User: The target is a type II toxin-antitoxin system death-on-curing family toxin from Weissella cibaria.

Target sequence: MSQVKYLTAAEVLHLNETAIATLGGGNAGVQSPRAFDVVITQPQQIVFGQEMYPTIWLKAAYMMQQIVKTPVFVDGSKRTAMLVVQTFLTANGYDPRQIFLKMYRRLRLK

Starting nanobody, numbered sequentially along the chain: DVQLQASGGGSVQAGGSLRLSCVASQNIARFNLMGWYRQVPGSQRERVALIIGDSATYAGSVEGRFTISRDNAKNSIYLQMNNLKPEDSAVYYCRAYDFDSYWGQGTQVTVSS

Predicted structure:
Amino acid sequence: MSQVKYLTAAEVLHLNETAIATLGGGNAGVQSPRAFDVVITQPQQIVFGQEMYPTIWLKAAYMMQQIVKTPVFVDGSKRTAMLVVQTFLTANGYDPRQIFLKMYRRLRLK
Amino acid sequence: DVQLQASGGGSVQAGGSLRLSCVASQNIARFNLMGWYRQVPGSQRERVALIIGDSATYAGSVEGRFTISRDNAKNSIYLQMNNLKPEDSAVYYCRAYDFDSYWGQGTQVTVSS
């Protein structure tokens, strides 16, 4: 089956909780429920019969950008975004390692 | 470093059941997802099941027959395999992800007609 498997709200929240657990500090949780709903729903949005994000890569990029640039979560936004992208790509049969390494290298603030 | 140890493989008649276990050397709460893959000789490893928190996803060929689960207290994931078929014969591997990925050693499952 080639249908895209989108992450659920519970799965994304788990990834934020995981991000916080690995950072050694901060608070898990949604800061903006409306922004959080957008992250969940926008990648699968269809307008006038056209997908807004027609490739797996555009969907992943959208989620990463929204999580990083919008106060979706109380803490851990950058790490959560990386986990969301990795998990989404892996769940859809893609190997995120090459993109993950590129993103890692571009994030100079380690 | 992360080590994963898979066990529970063996030989079983078609229609039988097996339960695979994968024990991690580290707290599995650190991983964003874990899963089971399988490989027959001459083929690539194929995804069987993934678990994200409490959420499971399965390959179509095993859905309804296999169940993945996790137990954070035991640093383990499991694969309950019911109604086994000869085409399920393979080496089964567990895999865990954080920002990198880690493979366990394989465990052989052989299903006889």

Advisor: Every structure and binding outcome here is a computed prediction, and none is backed by experiment.

User: The first candidate swaps L33I and S55G. The binder's Leu33, in CDR1, rests against the target's Thr87 and Thr90, while its Ser55, in CDR2, hydrogen-bonds to Glu11. Is affinity left intact?

Advisor: No, predicted affinity drops sharply, and no reliable binding pose emerges. Glycine removes the hydroxyl and isoleucine branches closer to the backbone, so either could be responsible. The starting design remains the running best.

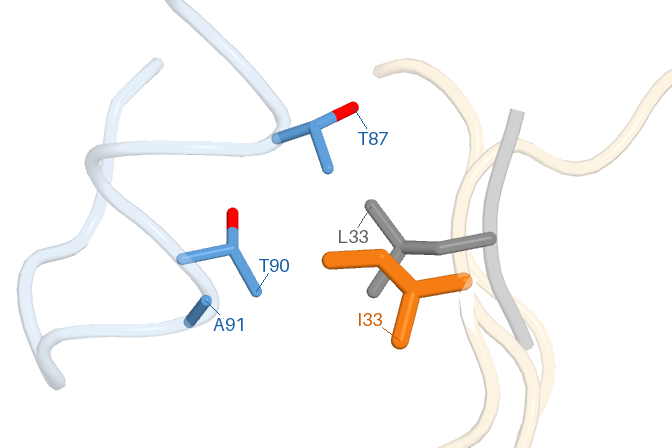
L33I near the target's Thr87, Thr90 and Ala91, with the old side chain gray, the new one orange and target residues blue. These views use one predicted model apiece and draw its polar contacts as dashes; some don't hold up in repeat predictions, and the text doesn't count them.

User: The binder's Phe31, in CDR1, only grazes the target's His14 and Thr18. With F31Y, would it hold on more firmly?

Advisor: No, it is predicted to hold less firmly, and its placement becomes uncertain. Such light contacts don't explain why an added hydroxyl should hurt.

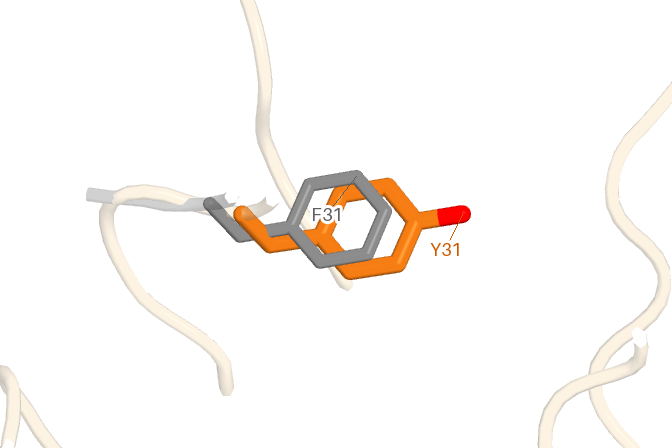
F31Y, with no target residue close enough to draw.

User: Next, F31Q with G53N. Besides Phe31's light touch, the binder's Gly53, in CDR2, makes a backbone hydrogen bond to the target's His14. Gain, loss or neutral?

Advisor: A large predicted loss, with no dependable pose. A side chain at 53 may crowd the close approach to His14, but the lost ring at 31 could also matter.

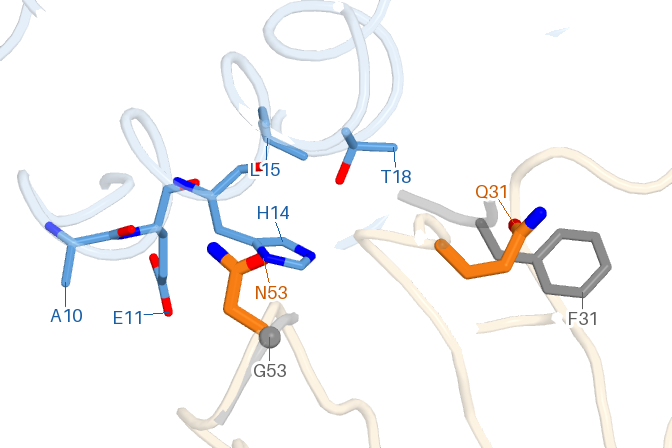
G53N and F31Q laid onto the earlier pose, near the target's Glu11, His14 and Thr18.

User: Does S55Q alone, replacing the serine that bonds to the target's Glu11, make a better binder?

Advisor: No, a worse one by prediction, and it can't be placed with confidence. Glutamine can donate hydrogen bonds too, but is probably too long to reproduce serine's short link.

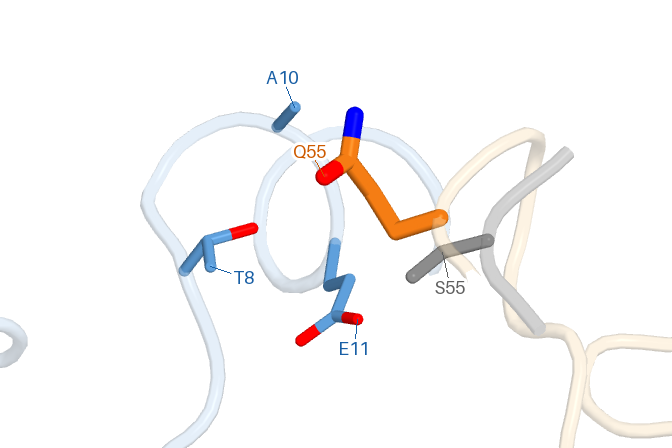
S55Q near the target's Thr8, Ala10 and Glu11.

User: The binder's Asn32, in CDR1, touches the target's Leu83 and hydrogen-bonds to Gln86 and Thr87. Evaluate N32V: better, worse or equivalent?

Advisor: A better binder, as modelled, and the new running best. Val32 lies against Thr87 and the pose shifts. The binder's Leu33 now meets the target's Ala91, Leu50 meets Lys5, and Arg47 bonds to the backbone of Gln3. Meanwhile Leu33 and Ile52 leave Thr87, and Phe99 leaves Met82. Valine may suit this partly nonpolar patch, but so many traded contacts offer no clear explanation.

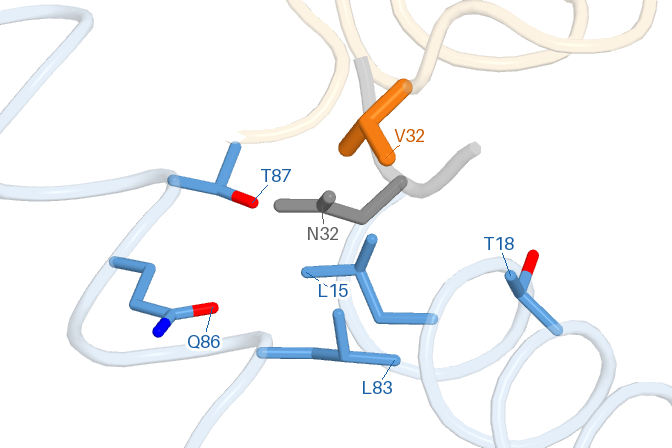
N32V near the target's Leu83, Gln86 and Thr87.

User: In this Val32 design, the binder's Tyr97, in CDR3, leans on the target's Thr90 and hydrogen-bonds to it. Is Y97W favourable for binding?

Advisor: No, it is predicted to be strongly unfavourable, with no trustworthy pose. Tryptophan is bulkier and lacks the hydroxyl, so it may spoil both fit and bonding.

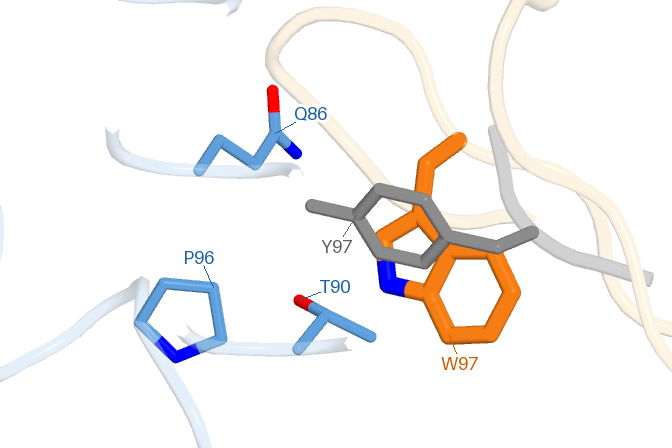
Y97W near the target's Gln86, Thr90 and Pro96.

User: Does Y97F, at that same contact with the target's Thr90, leave affinity intact?

Advisor: No, computed affinity falls steeply and the pose is again unresolved. Only the hydroxyl is removed, which suggests that its bond to Thr90 matters in this arrangement.

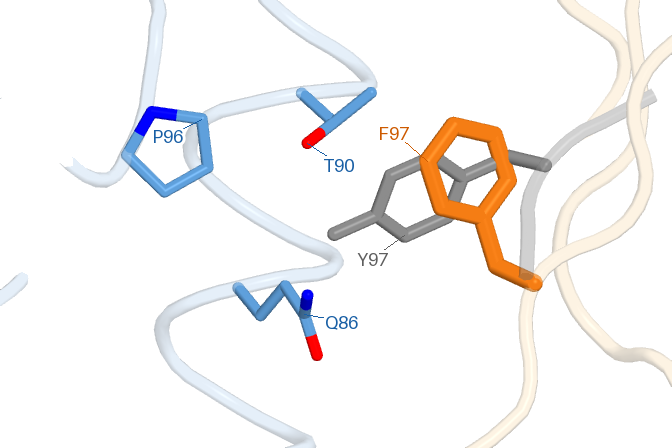
Y97F near the target's Gln86, Thr90 and Pro96.

User: The binder's Leu33 currently sits against the target's Ala91. Would L33K give a firmer hold?

Advisor: No, the expected hold is much weaker, and no convincing complex forms in the prediction. Lysine probably brings a charge that is costly to bury against alanine's methyl group.

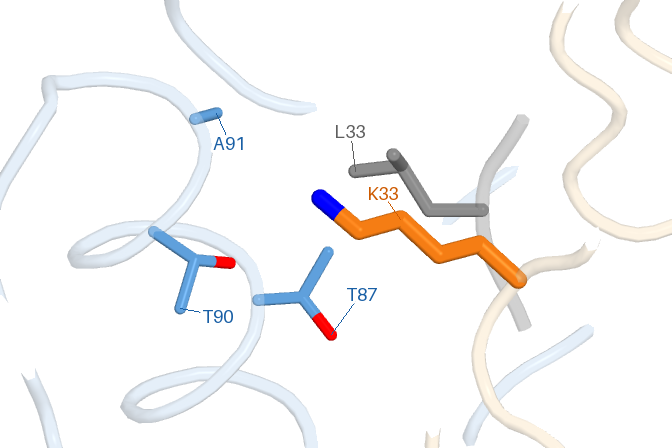
L33K near the target's Thr87, Thr90 and Ala91.

User: Now V32H with D100N. The binder's Val32 touches the target's Thr87, and its Asp100, in CDR3, just brushes the target's Arg97. Gain, loss or neutral?

Advisor: A predicted gain, so both swaps enter the running best. His32 nestles against the target's Leu15, Thr18 and Leu83 and hydrogen-bonds to Gln86, which Asn100 skims. The pose shifts again: the binder's Leu33 regains Thr87 and Thr90, and Leu50 regains Thr90, while their respective contacts with Ala91 and Lys5 go, as does Arg47's bond to Gln3. Histidine plausibly helps by combining a flat ring with polar nitrogens, but the credit can't be separated from the loss of charge at 100.

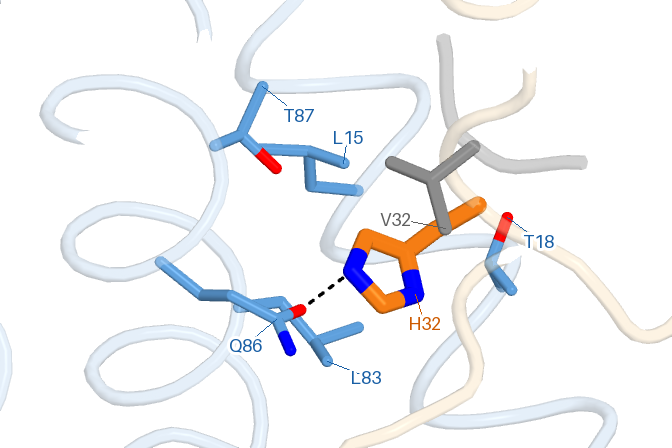
V32H near the target's Leu15, Thr18, Leu83 and Gln86.

User: From there, take H32F with D54E. The binder's His32 has those three packing partners and its bond to the target's Gln86, while Asp54, in CDR2, makes no lasting contact. Is this a better binder?

Advisor: No, a far worse one in the prediction. Phe32 touches the same four target residues without the hydrogen bond, and Glu54 stays unengaged. The binder's Tyr97 and Phe99 also lose their contact and backbone bond with Gln86, although its Tyr58 gains a backbone bond to Lys5. The disruption around Gln86 is the likelier cause, but both swaps remain suspects.

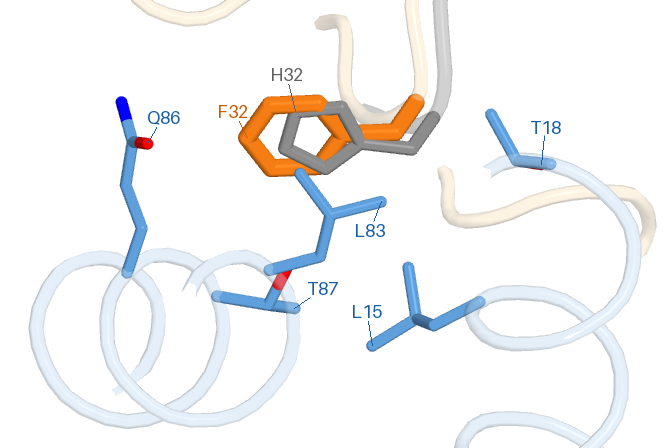
H32F near the target's Leu15, Thr18, Leu83 and Gln86.

User: In the binder's CDR2, Leu50 covers the target's Thr90 and Ala91, and Ile52 meets Glu11 and Thr87. Evaluate L50I with I52L.

Advisor: A much worse binder, as computed. Ile50 keeps both partners, but Leu52 keeps only Glu11. The binder's Leu33 also loses Thr87, and the backbone bonds from Gly53 to His14 and Phe99 to Gln86 disappear. New links from Arg47 to the target's Thr90, Asp98 to Gln86 and Phe99 to Thr22 apparently don't compensate. These swaps only move a branch, so exact shape seems important at one or both positions.

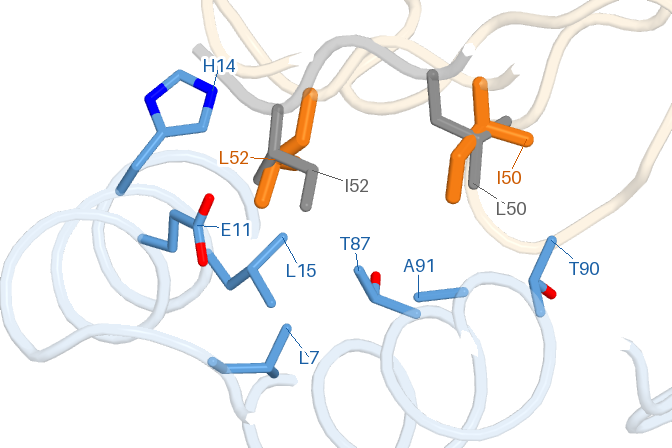
I52L and L50I near the target's Glu11, Thr87, Thr90 and Ala91.

User: The binder's Phe99, in CDR3, lies against the target's Arg79, Met82 and Leu83, with its backbone bonded to Gln86. Is F99W favourable together with L50V, at the contact with Thr90 and Ala91?

Advisor: No, the pair is predicted to be very unfavourable, leaving the pose undetermined. Valine may fall short of its partners, or tryptophan may be too bulky.

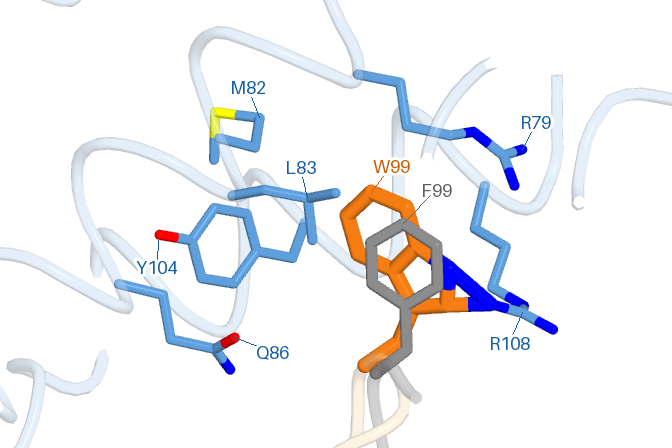
F99W near the target's Arg79, Met82, Leu83 and Gln86.

User: Does F99Y alone, on that same patch of the target, leave affinity intact?

Advisor: Yes, predicted affinity is about the same, and the running best keeps Phe99. Tyr99 retains the target's Met82 and Leu83 and the backbone bond to Gln86. It loses Arg79, while the binder's Arg47 picks up Ala91. The shared six-membered ring probably does most of the work.

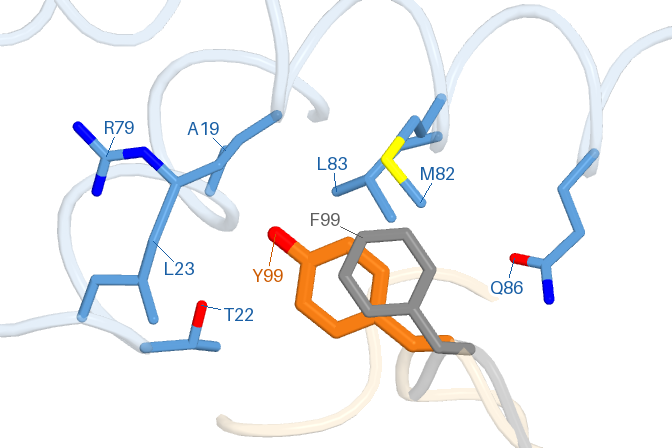
F99Y near the target's Arg79, Met82, Leu83 and Gln86.

User: The binder's Tyr97 now rests on the target's Gln86 and Thr90, with Phe99 on its patch nearby. Would Y97D plus F99W hold more firmly?

Advisor: No, far less firmly, according to the prediction. Asp97 scarcely reaches Gln86. Trp99 keeps the target's Arg79, Met82 and Leu83 but not the backbone bond to Gln86, and the binder's Leu33 slips off Thr87. Lost ring packing at 97 and extra bulk at 99 could each contribute.

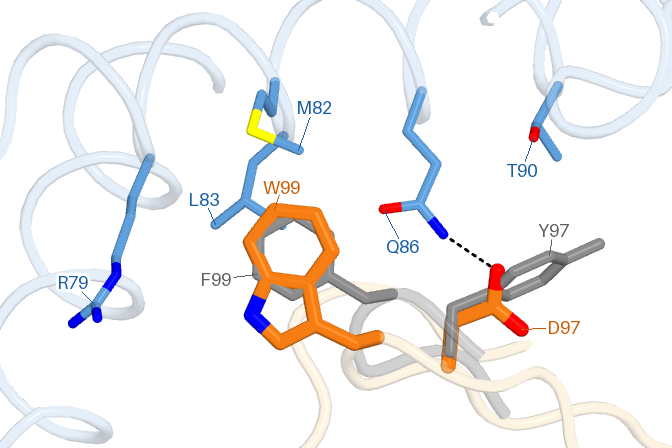
F99W and Y97D near the target's Met82, Leu83, Gln86 and Thr90.

User: The binder's Ser55 still touches and bonds to the target's Glu11. Is S55L a gain, a loss or neutral?

Advisor: A heavy predicted loss, without a credible pose. Leucine offers the carboxylate no hydrogen bond and, like glutamine, may be too large.

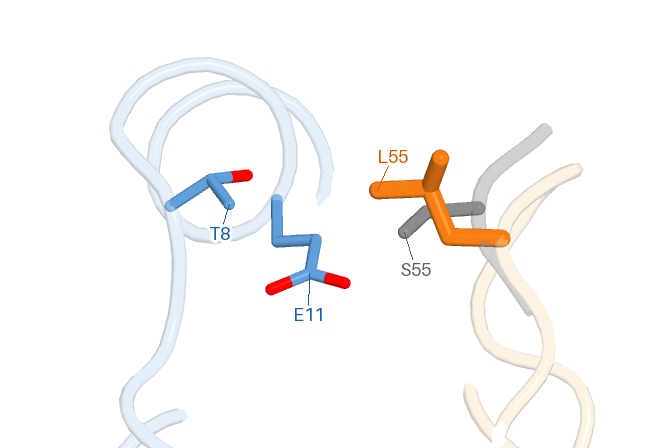
S55L near the target's Thr8 and Glu11.

User: The binder's Ile52 sits against the target's Glu11 and Thr87. Does I52E improve binding?

Advisor: No, modelled binding is far worse and the placement unreliable. Glutamate likely repels Glu11 while giving up isoleucine's nonpolar fit.

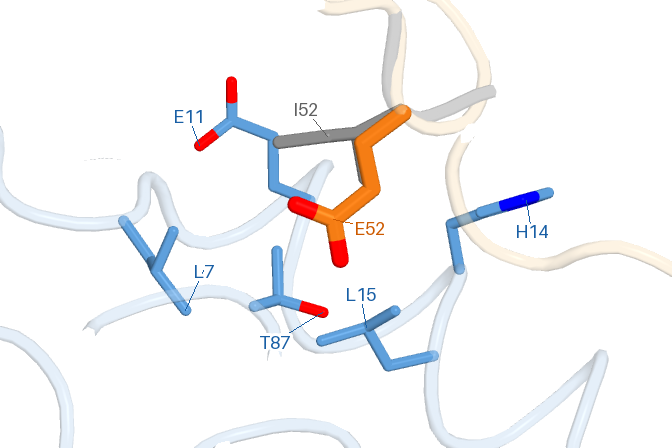
I52E laid onto the earlier pose, near the target's Glu11, His14 and Thr87.

User: Evaluate H32F by itself, replacing the histidine that meets the target's Leu15, Thr18 and Leu83 and bonds to Gln86.

Advisor: A far worse binder by prediction. Phe32 touches all four, but the hydrogen bond is gone, and the binder's Tyr97 and Phe99 again let go of Gln86. So this swap is damaging without D54E. Histidine's bond may hold Gln86 in place for CDR3.

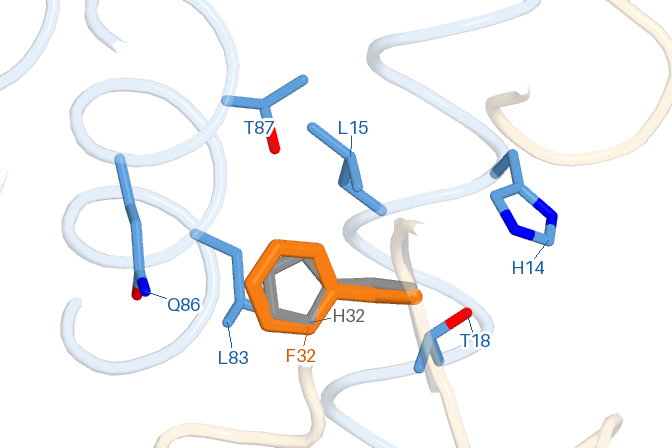
H32F near the target's Leu15, Thr18, Leu83 and Gln86.

User: Is H32L with G53F favourable? These replace the binder's histidine at the target's Gln86 and the glycine whose backbone bonds to His14.

Advisor: No, they are expected to be highly unfavourable, and no clear pose is found. Leucine's side chain can't bond to Gln86, and a ring at 53 may collide with the target's helix. Either might suffice.

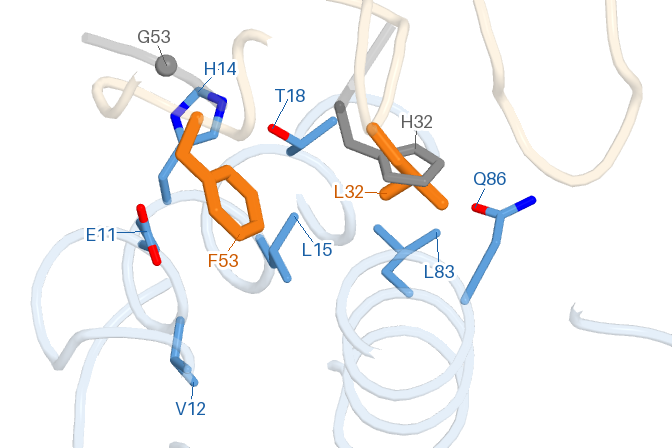
H32L and G53F laid onto the earlier pose, near the target's His14, Leu83 and Gln86.

User: The binder's Arg30, in CDR1, lightly touches the target's Thr18 and Thr22, and Ser55 bonds to Glu11. Do R30K and S55A leave affinity intact?

Advisor: No, predicted affinity drops greatly. Lys30 keeps the same faint contacts, and Ala55 still touches Glu11 but without the hydrogen bond. The missing hydroxyl is the likelier cause, though this pair doesn't isolate it.

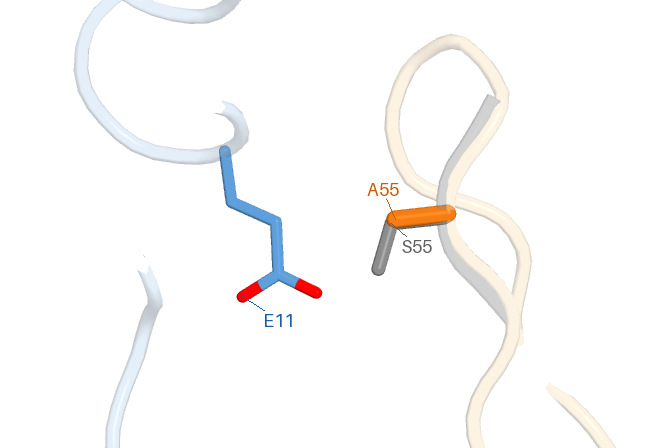
S55A beside the target's Glu11.

User: Which design is best overall, and what does this target want?

Advisor: The best is the candidate from V32H with D100N, which differs from the start by N32H and D100N. It is predicted to bind far better than the start, with moderate confidence in its interface.

Final sequence: DVQLQASGGGSVQAGGSLRLSCVASQNIARFHLMGWYRQVPGSQRERVALIIGDSATYAGSVEGRFTISRDNAKNSIYLQMNNLKPEDSAVYYCRAYDFNSYWGQGTQVTVSS

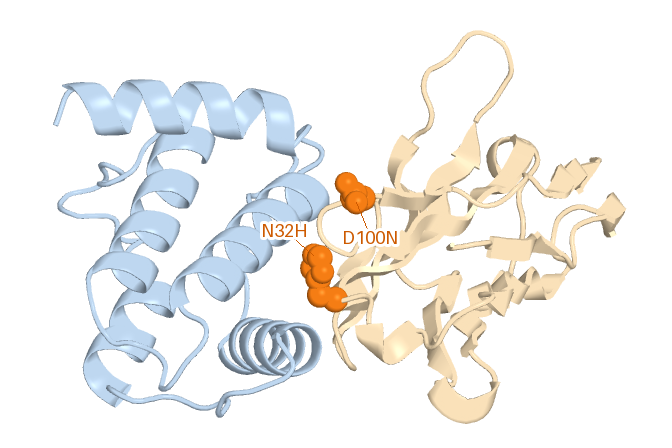
The final complex, target pale blue and binder pale orange, with side chains that differ from the start as orange spheres.

The predictions favor a binder that combines close packing on the target's helices with a few well-placed hydrogen bonds. At binder position 32 they favor histidine, which covers the target's Leu15, Thr18 and Leu83 while bonding to Gln86. Asn100 accompanies it, with its own contribution unknown. In CDR3 they favor Tyr97 against Gln86 and Thr90, and phenylalanine or tyrosine at 99 against Met82 and Leu83.

The binder's Leu33, Leu50 and Ile52 supply nonpolar cover for the target's Thr87, Thr90 and Ala91, and seem sensitive to shape. In CDR2, the predictions also favor Ser55's small hydroxyl beside Glu11 and Gly53 close to His14, though glycine is only ever replaced in paired swaps.

They disfavor lysine at 33, glutamate at 52, larger side chains at 55, tyrosine at 31, and rings that give up a polar group, as phenylalanine does at 32 and 97.